# Fitting a helical minibinder to a lipocalin-like domain

A tyrosine on a helix stands out among the aspartates and glutamates of this site. It belongs to our target, a lipocalin-like domain-containing protein from Cyclobacteriaceae. Every structure and outcome here is a computed prediction, untested by experiment.

Target sequence: MKRPTLIYLLGMFLSSCALLEDNNSQVSTEVRNSSELTEILTSATGLSIITFIEDGRDKTSQFSGYIFSFNTDGSVRASLNGIDISGTYRVFRDDGRLELEMDFPLNSPLYELDDDWYFESKTSDTLSFEDSGDRLVFQF

Starting binder: GFEEVKAIADMAIDAVENGNLSDEELYAIKNAVKIHFRKETKKDPELRRYAKRLLKRLVKAILEKMAQ

The predicted pose of the binder on its target:
């Protein structure tokens, strides 16, 4: 009579592992190519920066209130208080990693975003990038 | 390598500081250095970090020049 109980516990153990939906989705390789990353960016109706870390310094507040729109023509627009700043972007693969390159005018408040950003992960509401210890996270 | 990346950054900064470049020419130098550094640092994370720091110094020099 003890054998059915052991089998049931093993089945529950395996089912519990398979049923764990946790924050592991935030570290994902589900974005496999540049077309998928571009589609994610251009499908968003607006993105906010919720993390910007440069040389170990949290500079997120410098981007507070900006809403970013990525367009299929390769342009990116950032809007704050009725003022638009236009830049360009490219998505490509470098050294086996997906990258987002953004170009913004150097005489704009967004000049520190003008960089190459390695794609790190996607969650249901965030898109995370990294470059040499610097961090950039967009929120949908 | 490191020596080439440093030499290019030094030449670019010197051109920015001592040249009479337009804003468009300053932007062109920044982009040219950025593109070259991307190629030079491929598959070398330490060199990429070093190159990124030098590119930041170039951008600072450009911003200071534009403010004059």
């Amino acid at each position: 009579m003890k054998r059915p109980t052991l089998i049931y516990l093993l089945g529950m153990f395996l089912s519990s592992c398979a049923l764990l939906e946790d924050n592991n989705s935030q570290v994902s390789t589900e974005v496999r190519n540049s077309s998928e990353l571009t589609e994610i960016l251009t499908s968003a109706t607006g993105l906010s920066i919720i993390t910007f870390i440069e040389d170990g310094r949290d500079k997120t507040s410098q981007f507070s209130g900006y809403i970013f729109s990525f367009n299929t023509d390769g342009s990116v627009r950032a809007s704050l208080n009725g003022i638009d700043i236009s830049g360009t972007y490219r998505v490509f693969r470098d050294d086996g990693r997906l990258e987002l390159e953004m170009d913004f005018p150097l005489n704009s408040p967004l000049y520190e975003l003008d960089d190459d950003w390695y794609f790190e992960s996607k969650t249901s509401d965030t898109l995370s990038f990294e470059d040499s210890g610097d961090r950039l996270v967009f929120q949908f | 390598g490191f020596e080439e990346v440093k030499a290019i950054a030094d030449m670019a900064i010197d051109a920015v500081e001592n040249g009479n470049l337009s804003d468009e020419e300053l932007y062109a130098i920044k982009n040219a250095v950025k593109i070259h550094f991307r190629k030079e640092t491929k598959k070398d994370p330490e060199l990429r970090r070093y190159a990124k720091r030098l590119l930041k110094r170039l951008v600072k020099a450009i911003l200071e020049k534009m403010a004059q």

The 68-residue binder initially meets the target mainly through its second and third helices. Each trial mutates the working design, meaning the best so far, and is compared with it.

## Helices 2 and 3 along the acidic surface

In trial 1, the predicted interaction between the target and the K52H/K56N variant suffers. The binder's Lys52 forms salt bridges with target Asp115, Asp131 and Asp134, and its Lys56 with target Glu54 and Asp55. The variant cannot be placed reliably. Lost positive charge is a plausible cause, though either mutation could be responsible.

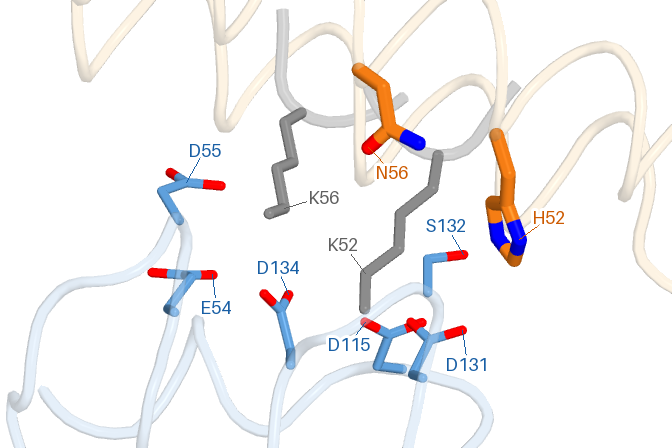
K52H/K56N near target Glu54, Asp55, Asp115, Asp131 and Asp134, with old side chains gray, new ones orange and target residues blue. Here and below, any dashes link polar atoms that lie close in one sampled model; the description keeps to bonds found in a majority of the models.

The predicted effect of Y27K on binding in trial 2 is an improvement. Binder Tyr27 rests against target Leu106, whereas the lysine finds no lasting partner. The contacts do not explain the gain, although added positive charge may suit an acidic target. Y27K is carried forward.

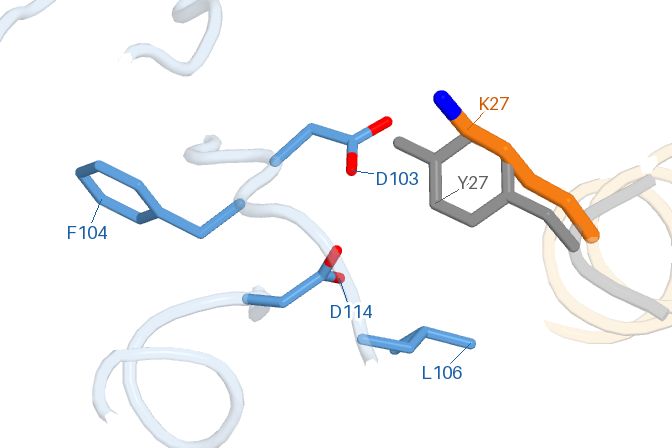
Y27K near target Asp103, Phe104, Leu106 and Asp114.

Trial 3 evaluates K43Q/K52R, and the computed call is unfavorable. Binder residue 43 loses its backbone hydrogen bond to target Asp95, and the new arginine keeps only the bridge to target Asp134. Charge is conserved at position 52, so shape may matter too, but the two effects cannot be separated.

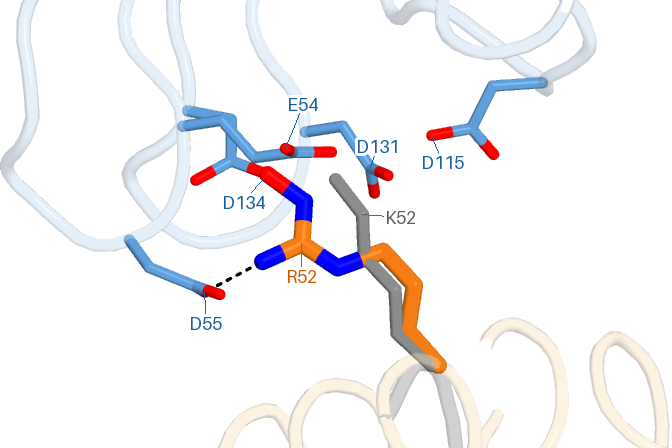
K52R near target Asp115, Asp131 and Asp134, with the old binder overlaid on the new pose.

Trial 4, K30F, is modelled as probably indistinguishable from the working design. Phenylalanine retains the lysine's contact with target Leu106 but gives up its bridge to target Asp114. The pose shifts and binder Arg38 takes up that aspartate, perhaps compensating. The mutation is not kept.

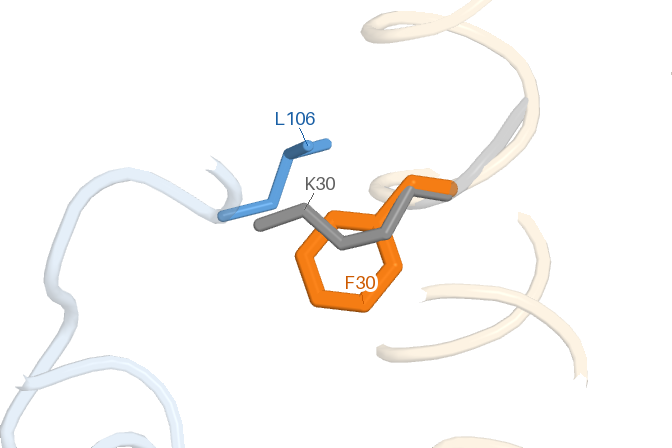
K30F beside target Leu106, with the old binder overlaid on the new pose.

With K52N in trial 5, the predicted interaction suffers. No dependable pose emerges, and this time the lysine is the only residue changed. A short, neutral asparagine presumably cannot replace a long, charged side chain among target Asp115, Asp131 and Asp134.

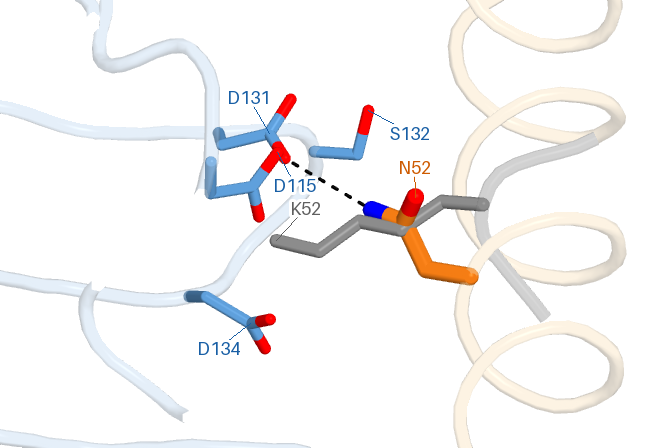
K52N near target Asp115, Asp131, Ser132 and Asp134.

## Around the target's Leu106 and Tyr111

The effect of M66E in trial 6 is a reduction in predicted binding. Binder Met66 has no steady partner, and the glutamate merely grazes target Asn107. Elsewhere, binder Lys43 loses its backbone hydrogen bond to target Asp95. Extra negative charge may be unwelcome at this position.

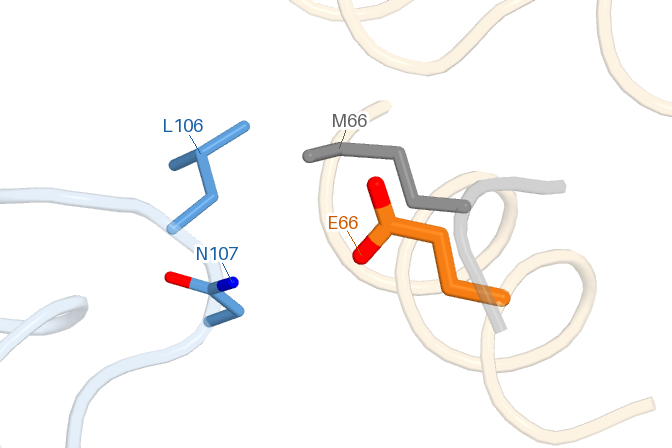
M66E beside target Leu106 and Asn107.

Trial 7 evaluates N31R, and the computed call is neutral. Binder Asn31 only brushes target Asp103, while arginine forms a salt bridge with it. Exposed ion pairs often barely repay the cost of displacing water, which may apply here. The working design is unchanged.

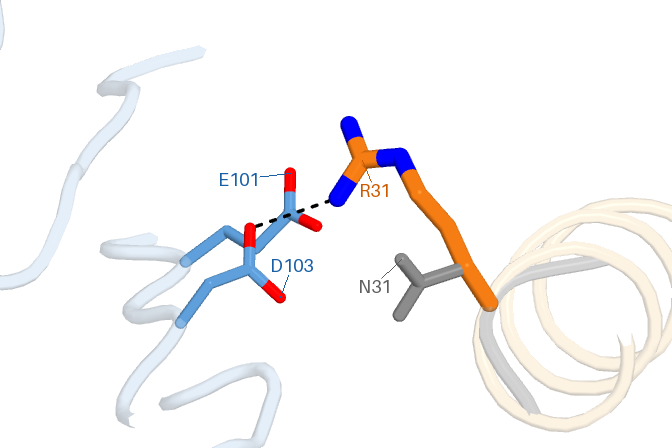
N31R near target Glu101 and Asp103, with the old binder overlaid on the new pose.

In trial 8, K30H/N31E is predicted to bind far more tightly than the working design. Histidine gives up the bridge to target Asp114, packs against target Leu106 and Tyr111, and hydrogen bonds to the tyrosine. Binder Glu31 has no stable contact. In the shifted pose, binder Arg38 bridges to target Asp114, and binder Lys42 to target Glu99. A ring that also hydrogen bonds may offer what phenylalanine could not, but the credit belongs to the pair, and both are kept.

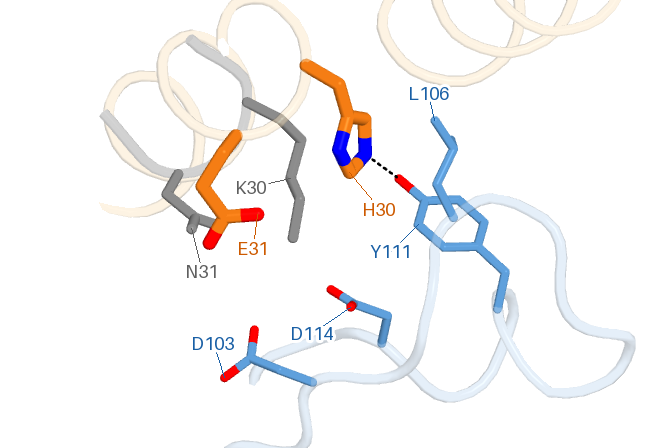
K30H/N31E near target Asp103, Leu106, Tyr111 and Asp114.

With K52N/L55S in trial 9, the modelled interaction suffers badly. Asparagine loses the lysine's salt bridges and scarcely reaches target Asp131, while serine loses the leucine's faint contact with target Tyr111. Trial 5 suggests that the missing lysine accounts for at least part of this.

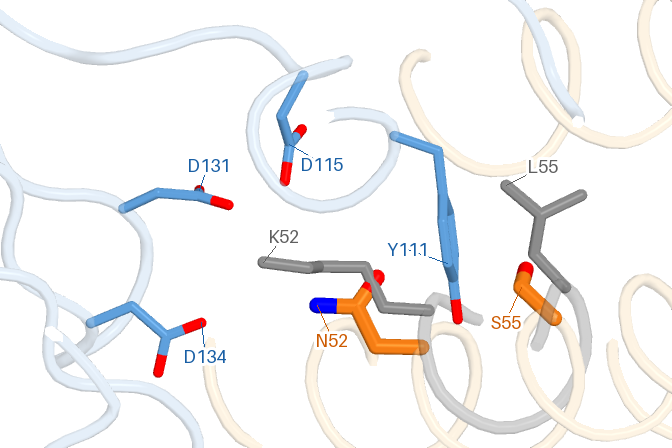
K52N/L55S near target Tyr111, Asp115, Asp131 and Asp134.

## The target's N-terminal segment

The predicted effect of E17R/G19E/F37L in trial 10 is an improvement. The pose shifts, and the binder's new loop residue Glu19 lies against target Lys2, where glycine had no steady contact. Binder residues 17 and 37 have no lasting partners before or after. Charge complementarity may help, but no mutation is isolated. All three are carried forward.

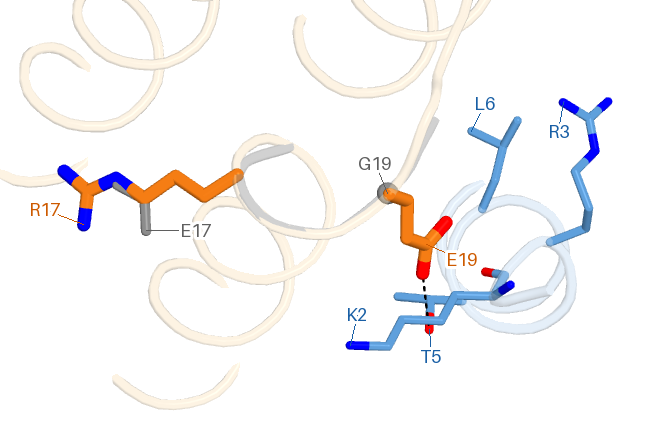
G19E and E17R with target Lys2, Arg3, Thr5 and Leu6, the old binder overlaid on the new pose.

Trial 11 evaluates I29R/K60A, and the computed call is neutral. Binder Ile29 packs against target Leu6 and Leu9, which arginine does not, while position 60 stays unengaged. That hydrophobic contact appears dispensable. Neither mutation is kept.

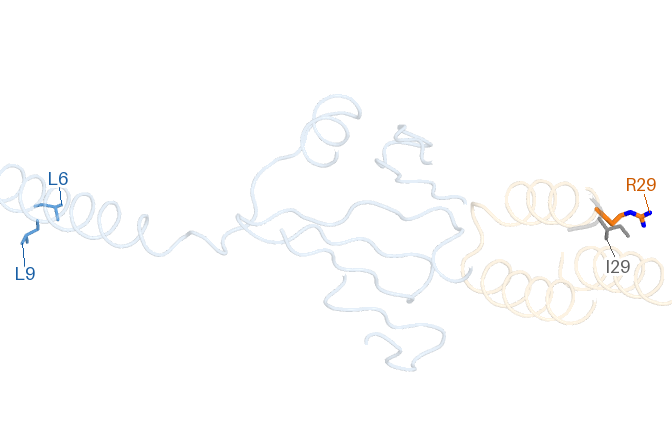
I29R near target Leu6 and Leu9.

## The acidic strands and neighboring loop

In trial 12, R38I/K42R/K56L is expected to bind far more loosely. Isoleucine loses binder Arg38's bridges to target Asp114 and Asp115. Leucine trades binder Lys56's bridges to target Glu54 and Glu112 for contact with target Tyr111. Binder Arg42 preserves the bridges to target Asp94, Glu99 and Asp116, so the two lost charges are the likelier cause.

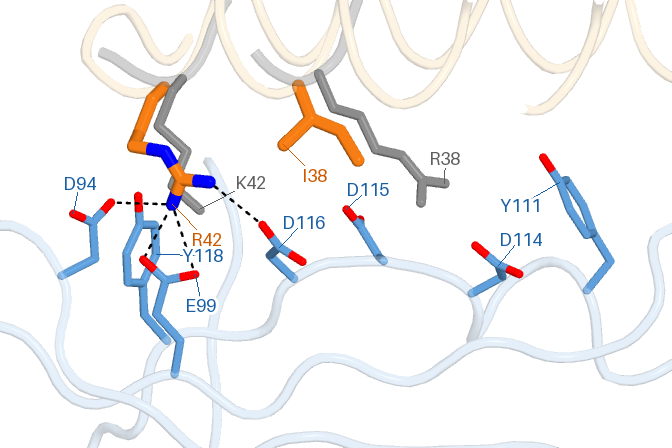
K42R and R38I near target Asp94, Glu99, Asp114, Asp115 and Asp116.

With L63F in trial 13, the predicted interaction suffers greatly. Both side chains sit against target Leu106 and Asn107. Elsewhere the binder gains contacts with target Phe13, while its Arg53 loses a bridge to target Asp55. The local contacts do not explain so large a loss, though the bulkier ring may fit poorly.

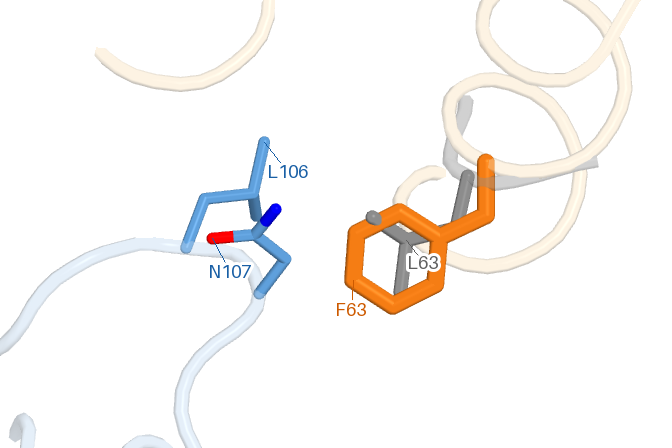
L63F beside target Leu106 and Asn107.

The effect of I8M/R48Y/R53F in trial 14 is a reduction in modelled binding. Tyrosine replaces binder Arg48's bridges to target Asp115, Asp116 and Asp131 with a hydrogen bond to the first and packing against the last. Binder residue 53 loses its bridge to target Asp55, and residue 8 its slight contact with target Met12. Neutral rings are probably poor substitutes for arginines here.

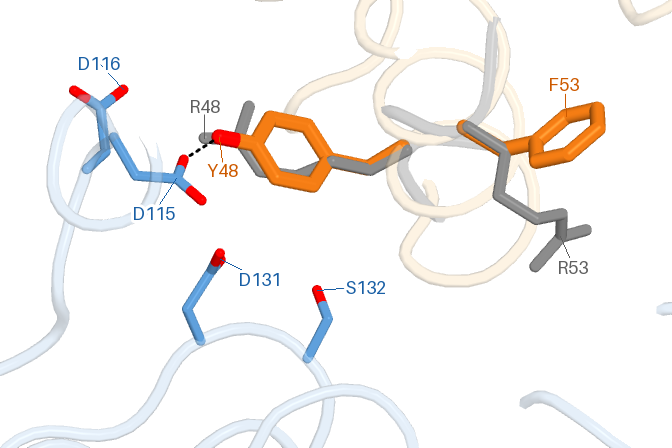
R48Y and R53F with target Asp115, Asp116, Asp131 and Ser132, the old binder overlaid on the new pose.

## Around the target's Phe13

Trial 15 evaluates I35T/E40I, and the computed call is neutral. The smaller threonine still touches target Phe13, as binder Ile35 does, and position 40 has no steady partner either way. The working design stays as it is.

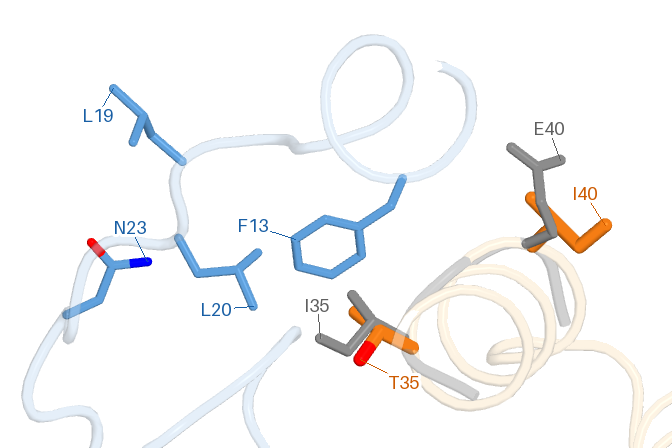
I35T/E40I with target Phe13, Leu19, Leu20 and Asn23.

Trial 16, E19Y/A32F, is predicted to be about level with the working design and is not kept. Binder residue 19 loses contact with target Lys2, and residue 32 with target Phe13. This cautions against crediting the glutamate alone for trial 10.

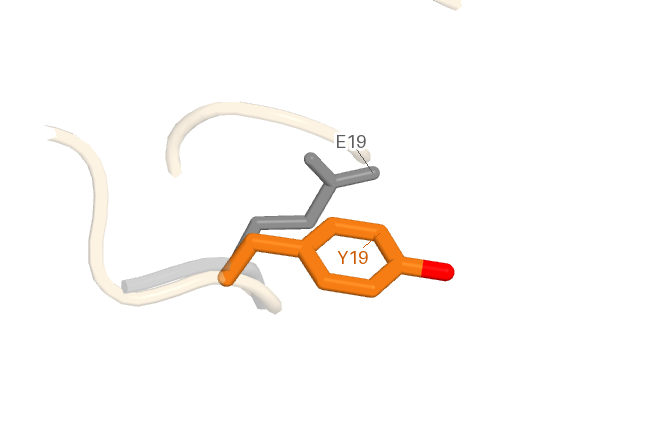
E19Y with the old binder overlaid on the new pose and no target residue near enough to draw.

## Helix 3 and the edges of the interface

With N18H/P45Q/K52L in trial 17, the modelled interaction suffers severely. Binder residue 18 loses a glancing contact with target Lys2, and residue 45 still meets target Ser132. Leucine only skims target Asp115 and Asp131 and cannot form the lysine's salt bridges, which is the likeliest explanation.

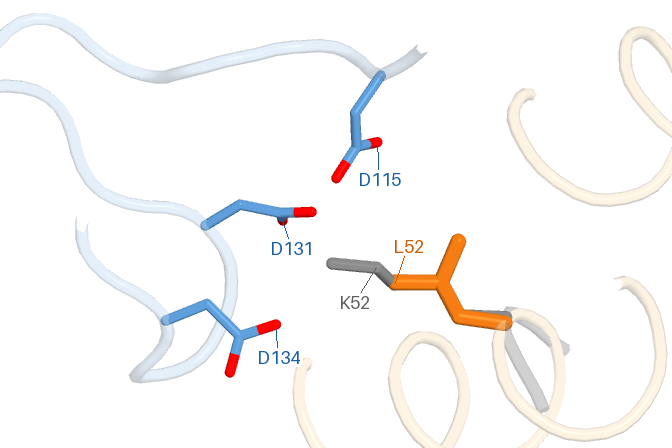
K52L near target Asp115, Asp131 and Asp134.

The predicted effect of E19G/A32S/H36F in trial 18 is neutral. The pose shifts, and the three positions lose their respective contacts with target Lys2, Phe13 and, marginal to begin with, Ser16. These contacts seem to contribute little. The mutations are not adopted.

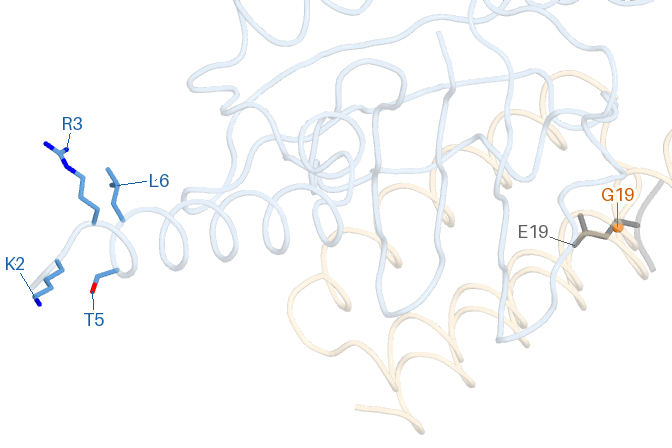
E19G near target Lys2, Arg3, Thr5 and Leu6.

Trial 19 evaluates K39Y/L63F, and the computed call is strongly unfavorable. Binder position 39 has no steady contact in either form, and phenylalanine again takes leucine's place against target Leu106 and Asn107. Trial 13 suggests that L63F is enough to cause the loss.

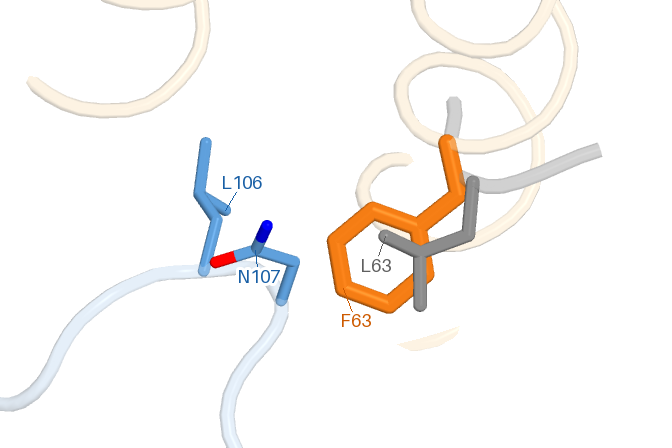
L63F next to target Leu106 and Asn107.

## What the target wants from a binder

The best design comes from trial 10 and carries E17R/G19E/Y27K/K30H/N31E/F37L. It is predicted to bind far better than the start, with a confidently modelled interface.

Final binder: GFEEVKAIADMAIDAVRNENLSDEELKAIHEAVKIHLRKETKKDPELRRYAKRLLKRLVKAILEKMAQ

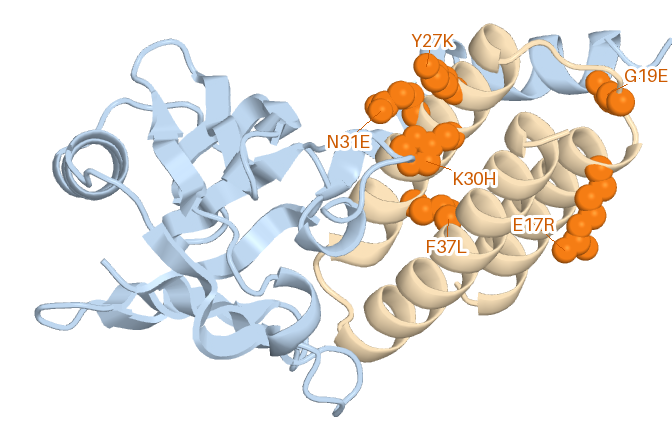
The final complex, with the target pale blue, the binder pale orange and side chains that differ from the start as orange spheres.

The predictions favor long, positive side chains facing the target's acidic surface. The clearest case is binder Lys52, among target Asp115, Asp131 and Asp134: every variant replacing it fares worse, even one with arginine. The binder's Lys34, Arg38, Lys42, Arg48, Arg53 and Lys56 extend this network, although none is tested alone.

Near target Leu106 and Tyr111, the predictions favor a binder with histidine at 30, introduced together with glutamate at 31, leucine at 63, and lysine over tyrosine at 27. Contacts with the target's N-terminal segment appear more forgiving. The changes to avoid, by these predictions, are neutralizing the basic network, placing phenylalanine at 63 and placing glutamate at 66.